Scientist: The target is the small subunit of nitrite reductase (NAD(P)H) from Actinomycetes, or possibly one domain of it: MTIQDAPAVTLQIELSGAWLPVCEITRLTPGRGMAALLPDGRQAAVFLDRAGTPYAIDNRDPFTGAQVLSRGLLGSADGRPFVASPLLKQRFDLATGRCLDDDEVSVGVYPVRRA

The starting design is a 66-residue minibinder: DEEFFKSMITALIKYYKKKGLSYKEIRRKLVEVLKDFLEKEEYEDPEKELKKLLKLFDEIYEKLSQ

Here is the predicted structure of the unmutated complex.
């Protein structure tokens, strides 16, 4: 008998006061993100760091308008995790959404949890 | 991935055209971006895929220039 019937851990994001399931945590590979389509038509980019901490930000690159951040390169600066856009390489802090390369630019950040 | 690449290429063309770059300059920029992306994503034959994407680039560029 297999144990594959055990409940899977799901990542959820909060949108408008409700927690929405996004994906099973096992679908995330360290160093790679996943895009999730939200009910309002936006896309979230979801990441899991090496310590198992989840992050969710807008998938839209504000410099080009393209939905690409989930496919960016992960890194850290002074202990702060970021994703670099695959297009123009601007870096976005995963906790705050602030662009590390332009003080006046940021992306949305979503509360995220394991459930 | 075709819709992803269409979106990616369209966005880059629009961005660089707004910056005043020529077809040749935009093409050069896209080659760099696409090569980096194909390597990161570990495509089996990145040169073959790049050729396909550059054909797609030309189609999109022509459409956006009308």

How does it sit?

Colleague: Its first two helices lie against a site made mostly of loops. The binder's Met8, Leu12 and Val33 gather around the target's Leu87, and its Tyr15 and Tyr16 meet Leu88. Binder carboxylates pair with the target's Arg32, Arg71 and Lys89. Every structure and binding effect we discuss is computed, not measured.

Scientist: The first step is the binder mutation Glu41→Thr, in helix 2. The glutamate forms salt bridges with the target's Arg32 and Arg71.

Colleague: Predicted affinity is far lower. Thr41 makes no steady contact, and the binder's Lys40 loses its hydrogen bond to the Arg71 backbone. Threonine probably lacks the charge and reach these arginines call for.

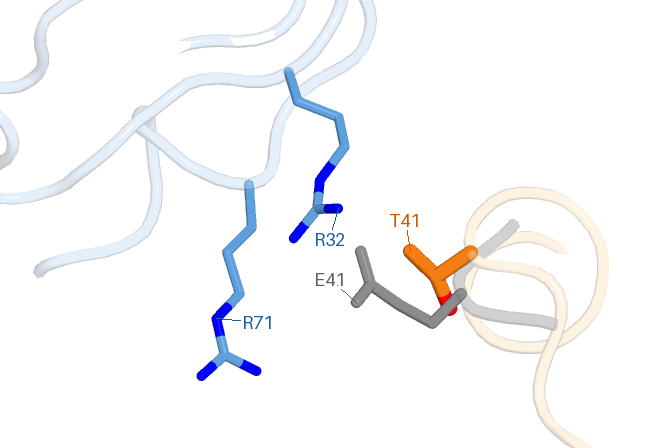
Glu41→Thr beside Arg32 and Arg71, with the old side chain gray, the new one orange and target residues blue. Throughout, dashed lines are the polar contacts of just the one model drawn; only those that persist from model to model count as bonds in the text.

Scientist: What about Ala11→His + Leu53→Gln? Ala11, in helix 1, grazes the target's Thr64 and Ala66, while Leu53, in helix 3, has no lasting target contact.

Colleague: The pair ranks much lower. His11 packs against the target's Thr64, Gly65 and Ala66, Gln53 stays off the interface, and the binder's Phe37 loses touch with Pro86. This step cannot separate the two mutations.

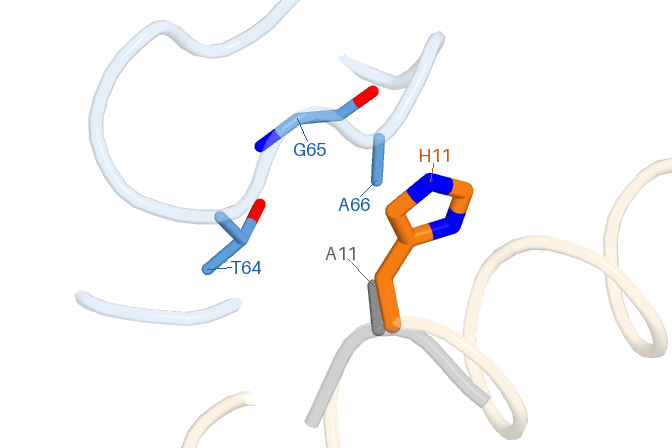
Ala11→His with the target's Thr64, Gly65 and Ala66.

Scientist: Asp1→Trp replaces the N-terminal residue, which is salt-bridged to the target's Arg71.

Colleague: It comes out far behind in the prediction. Trp1 finds no stable partner, and the binder's Lys40 again loses its backbone hydrogen bond. Bulk apparently cannot stand in for charge here.

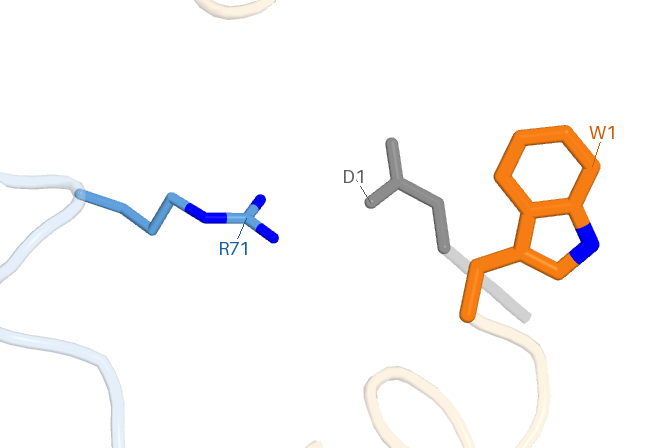
Asp1→Trp near the target's Arg71.

Scientist: And Leu12→Val, where helix 1 rests on the target's Leu87?

Colleague: That ranks lower. Valine still touches Leu87, but it is shorter and less suited to a helix, so it may fill the space less well.

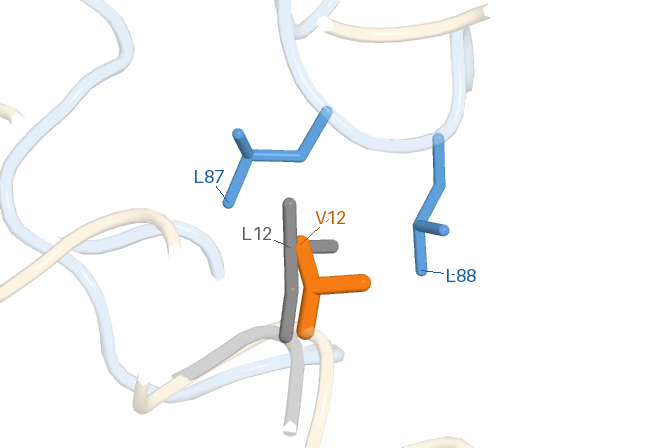
Leu12→Val with the target's Leu87 and Leu88.

Scientist: Take Leu12→Phe + Phe37→Leu. Leu12 meets the target's Leu87, and Phe37, in helix 2, lies against Arg71 and Pro86.

Colleague: Predicted affinity is higher, and this becomes the parent, the design that mutations now build on. Phe12 keeps the Leu87 contact, while Leu37 only brushes Arg71. The binder's Met8 gains the target's Val68, and its Tyr15 gains Phe63. Shifting bulk between the helices may seat helix 1 better, though neither mutation can be credited alone.

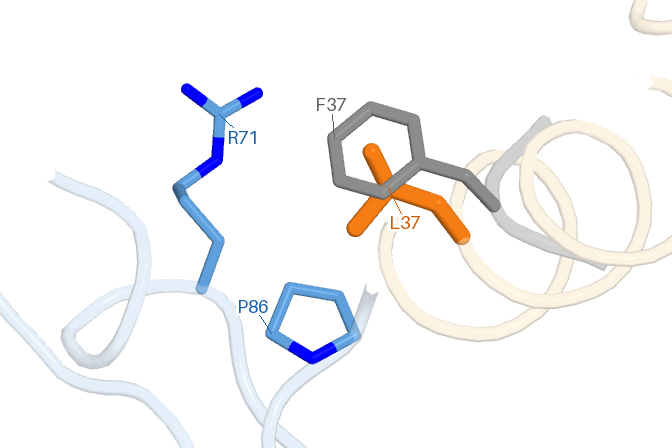
Phe37→Leu beside the target's Arg71 and Pro86.

Scientist: How does Val33→Lys fare? This helix 2 valine also touches the target's Leu87.

Colleague: It ranks far below the parent, and the binder cannot be placed with confidence. A likely cause is a positive charge pushed into hydrophobic packing, near the target's Lys89.

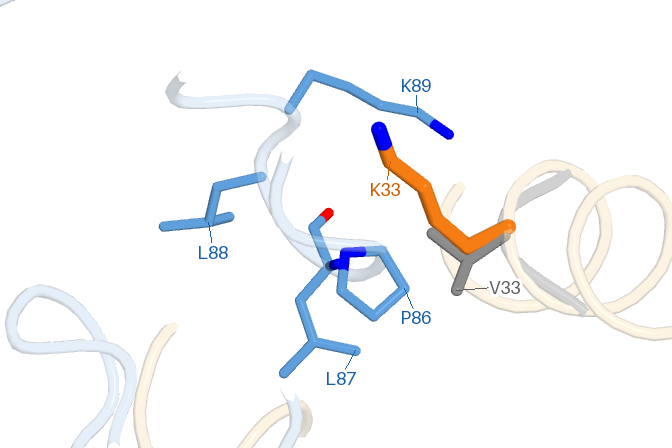
Val33→Lys laid onto the parent's pose, with the target's Pro86, Leu87, Leu88 and Lys89.

Scientist: Now Ala11→His by itself. In this parent, the alanine sits against the target's Ala66.

Colleague: It comes out ahead in the prediction and is kept. His11 covers both Gly65 and Ala66, whose small size plausibly leaves room for a ring. That casts suspicion on Leu53→Gln in the earlier pair, perhaps through damage to the binder's core, although the parent has also changed since then.

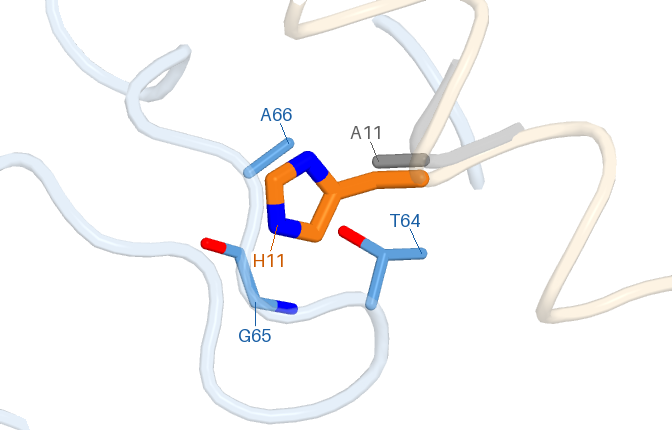
Ala11→His against the target's Thr64, Gly65 and Ala66.

Scientist: Asp36→Glu lengthens the helix 2 residue that pairs with the target's Lys89.

Colleague: Predicted affinity is about the same, so the parent keeps aspartate. Glu36 preserves the salt bridge, and the binder's Lys40 picks up a hydrogen bond to the Arg71 backbone. Either length seems able to reach the flexible lysine.

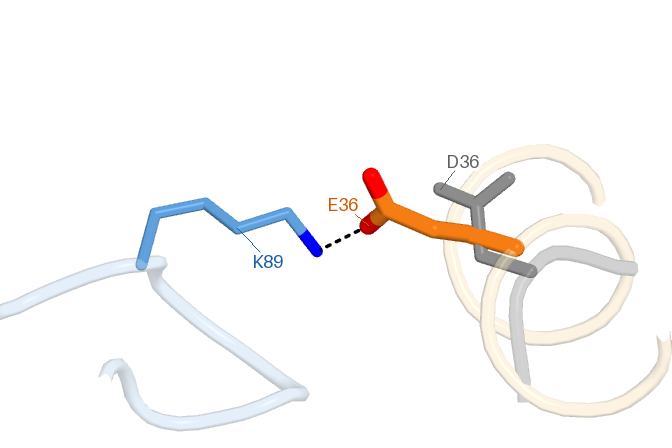
Asp36→Glu with the target's Lys89.

Scientist: What does Phe4→Trp do? The phenylalanine, in helix 1, packs against the target's Val68 and Arg71.

Colleague: The design ranks higher and becomes the parent. Trp4 retains that packing and adds a hydrogen bond to the target's Gln67 backbone. Tryptophan offers a broader ring and an NH donor that phenylalanine lacks, and both may help.

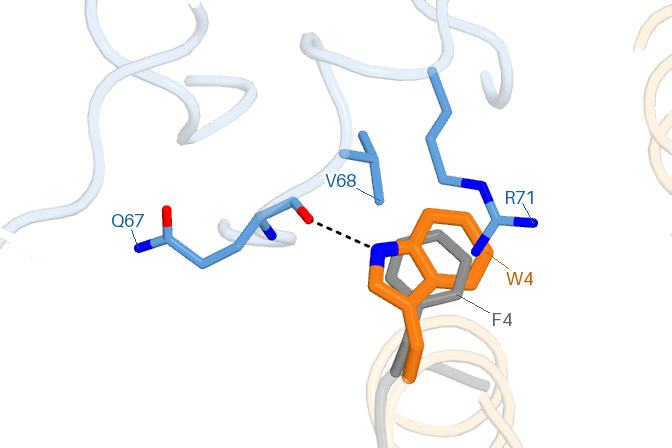
Phe4→Trp among the target's Gln67, Val68 and Arg71.

Scientist: Consider Trp4→Tyr + Leu37→Phe. Trp4 has those contacts with the target's Gln67, Val68 and Arg71, and Leu37 lightly touches Arg71.

Colleague: Together they fall far behind in the prediction, with no reliable binding arrangement. Tyrosine may miss the backbone hydrogen bond, or Phe37 may crowd a binder that now carries Phe12. Either or both could be responsible.

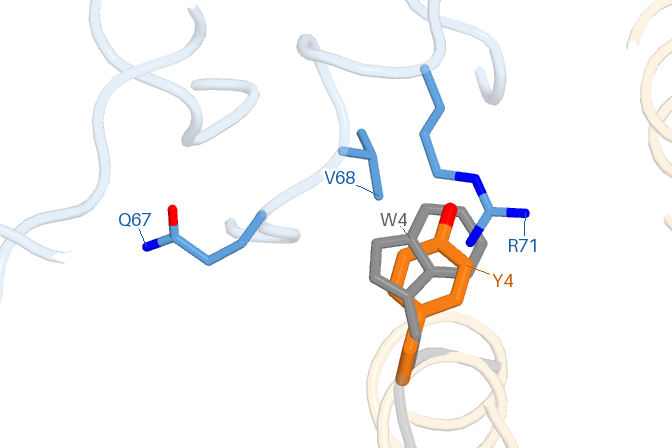
Trp4→Tyr laid onto the parent's pose, near the target's Gln67, Val68 and Arg71.

Scientist: And Asp36→Asn, at the salt bridge to the target's Lys89?

Colleague: Predicted affinity is much lower. Asn36 holds no steady contact despite having nearly the same shape. Since glutamate is tolerated, the negative charge appears to be what matters.

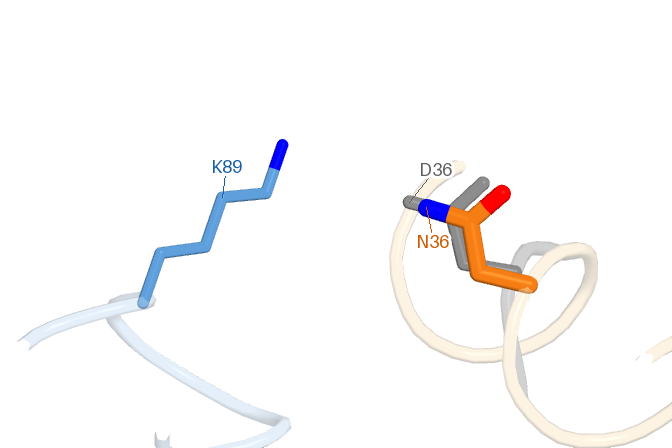
Asp36→Asn near the target's Lys89.

Scientist: Next is Leu37→Lys + Glu41→Trp. Leu37 skims the target's Arg71. Glu41 forms a salt bridge with it, and also packs on Arg32 with a backbone hydrogen bond.

Colleague: This ranks far lower, and the binder's position is uncertain. Removing an acid and adding a base beside arginines probably spoils the charge match, but the individual effects are unresolved.

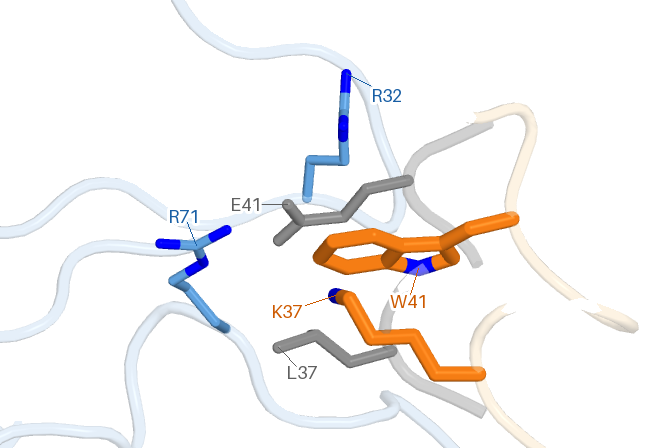
Leu37→Lys + Glu41→Trp laid onto the parent's pose, with the target's Arg32 and Arg71.

Scientist: Asp1→Glu + Asp36→Ser changes the partners of the target's Arg71 and Lys89, respectively.

Colleague: The prediction puts it far behind, without a trustworthy pose. Losing the charge at position 36 could be enough, as asparagine suggests, so Glu1 cannot be judged from this.

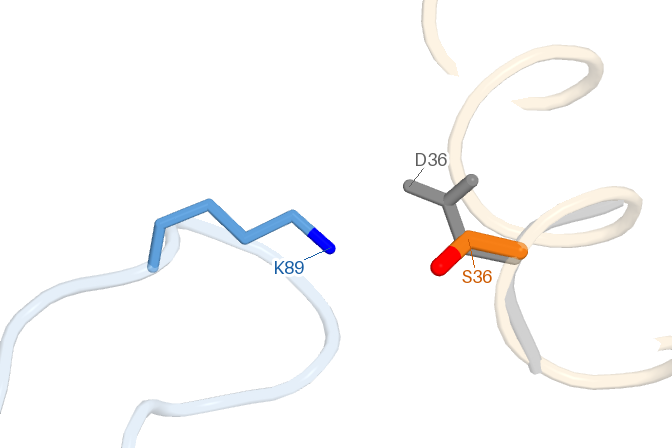
Asp36→Ser laid onto the parent's pose, beside the target's Lys89.

Scientist: What about Trp4→Thr, at the ring that meets the target's Gln67, Val68 and Arg71?

Colleague: Predicted affinity is far lower, and no convincing complex emerges. Threonine is presumably too small to cover Val68 and Arg71 or reach the Gln67 backbone.

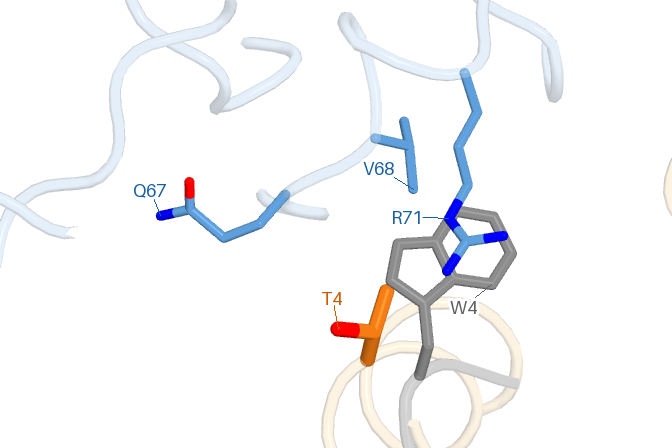
Trp4→Thr with the target's Gln67, Val68 and Arg71.

Scientist: Met8→Phe alters the helix 1 residue lying against the target's Val68 and Leu87.

Colleague: It ranks much lower, with the binder's placement in doubt. Both side chains are hydrophobic, so shape is the likely issue: methionine can bend into a space where a rigid ring may not fit.

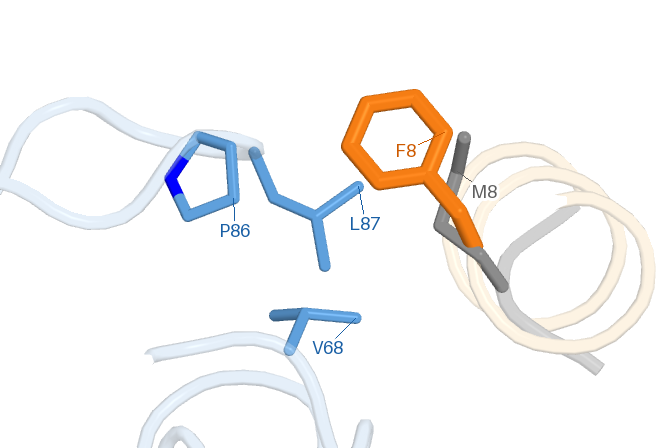
Met8→Phe near the target's Val68, Pro86 and Leu87.

Scientist: And Phe12→Asn, where the ring rests on the target's Leu87?

Colleague: That comes out far behind in the prediction and has no dependable pose. A small polar amide is probably a poor cover for leucine, consistent with the milder loss on shrinking to valine.

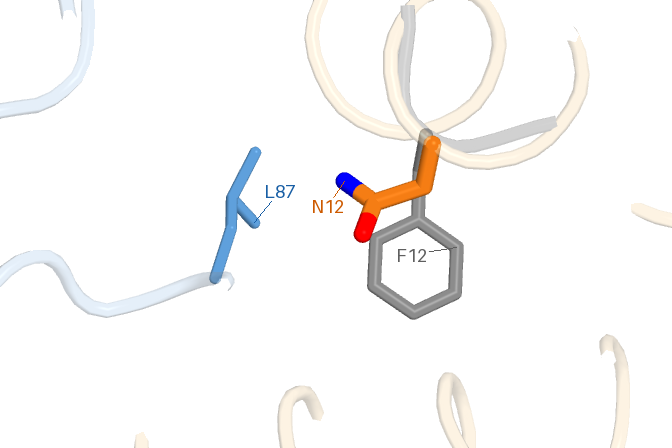
Phe12→Asn laid onto the parent's pose, with the target's Leu87.

Scientist: How about Tyr15→Ile? This helix 1 tyrosine spans the target's Phe63, Thr64 and Leu88.

Colleague: It ranks far lower. Ile15 keeps only the Thr64 contact, suggesting that the ring's reach is needed to engage Phe63 and Leu88.

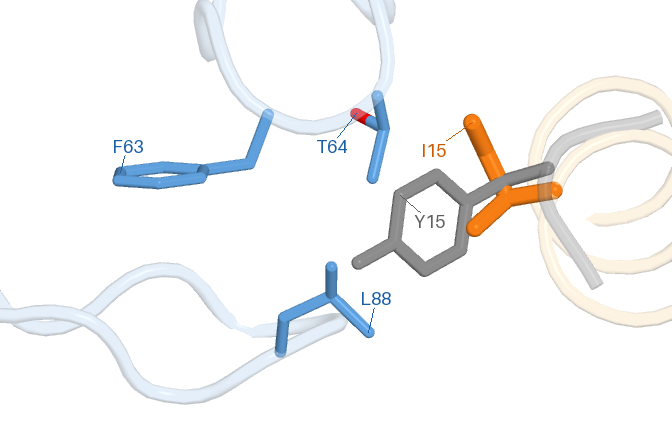
Tyr15→Ile with the target's Phe63, Thr64 and Leu88.

Scientist: Which design is best overall?

Colleague: The one carrying Phe4→Trp + Ala11→His + Leu12→Phe + Phe37→Leu. It ranks far higher than the start, and its predicted interface is confident.

Its sequence is: DEEWFKSMITHFIKYYKKKGLSYKEIRRKLVEVLKDLLEKEEYEDPEKELKKLLKLFDEIYEKLSQ

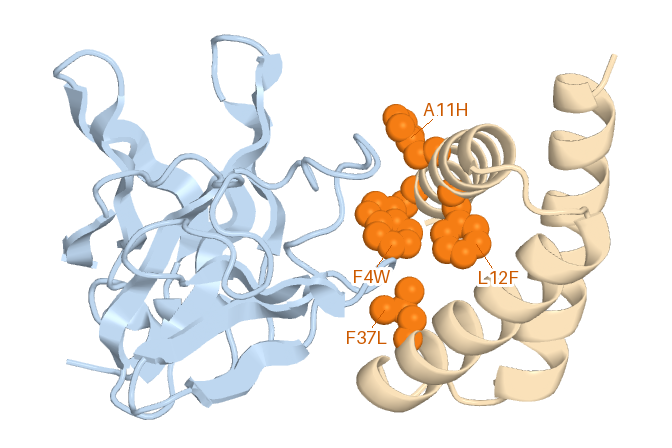
The final complex, with the target pale blue, the binder pale orange and side chains that differ from the start as orange spheres.

Scientist: So what does this target want from a binder?

Colleague: The predictions favor hydrophobic cover for the target's Leu87 and Leu88. On the binder, that means flexible Met8, a large nonpolar residue at 12, nonpolar Val33, and the rings of Tyr15 and Tyr16, though Tyr16 is untested. Phe12 is supported in combination with Leu37. Trp4 suits the target's Val68 and Arg71 while bonding to the Gln67 backbone, and His11 fits over Thr64, Gly65 and Ala66.

They also favor acids facing the target's positive charges: Asp1 toward Arg71, Glu41 toward Arg32 and Arg71, and aspartate or glutamate at 36 toward Lys89. The binder's Tyr43 adds a hydrogen bond to Arg71, while its Lys40 packs on Gly72 and Leu73 despite lying near the like-charged Arg32.

They argue against removing those acids, putting polar or charged side chains at 12 or 33, shrinking 4, 12 or 15, and forcing a rigid ring into position 8.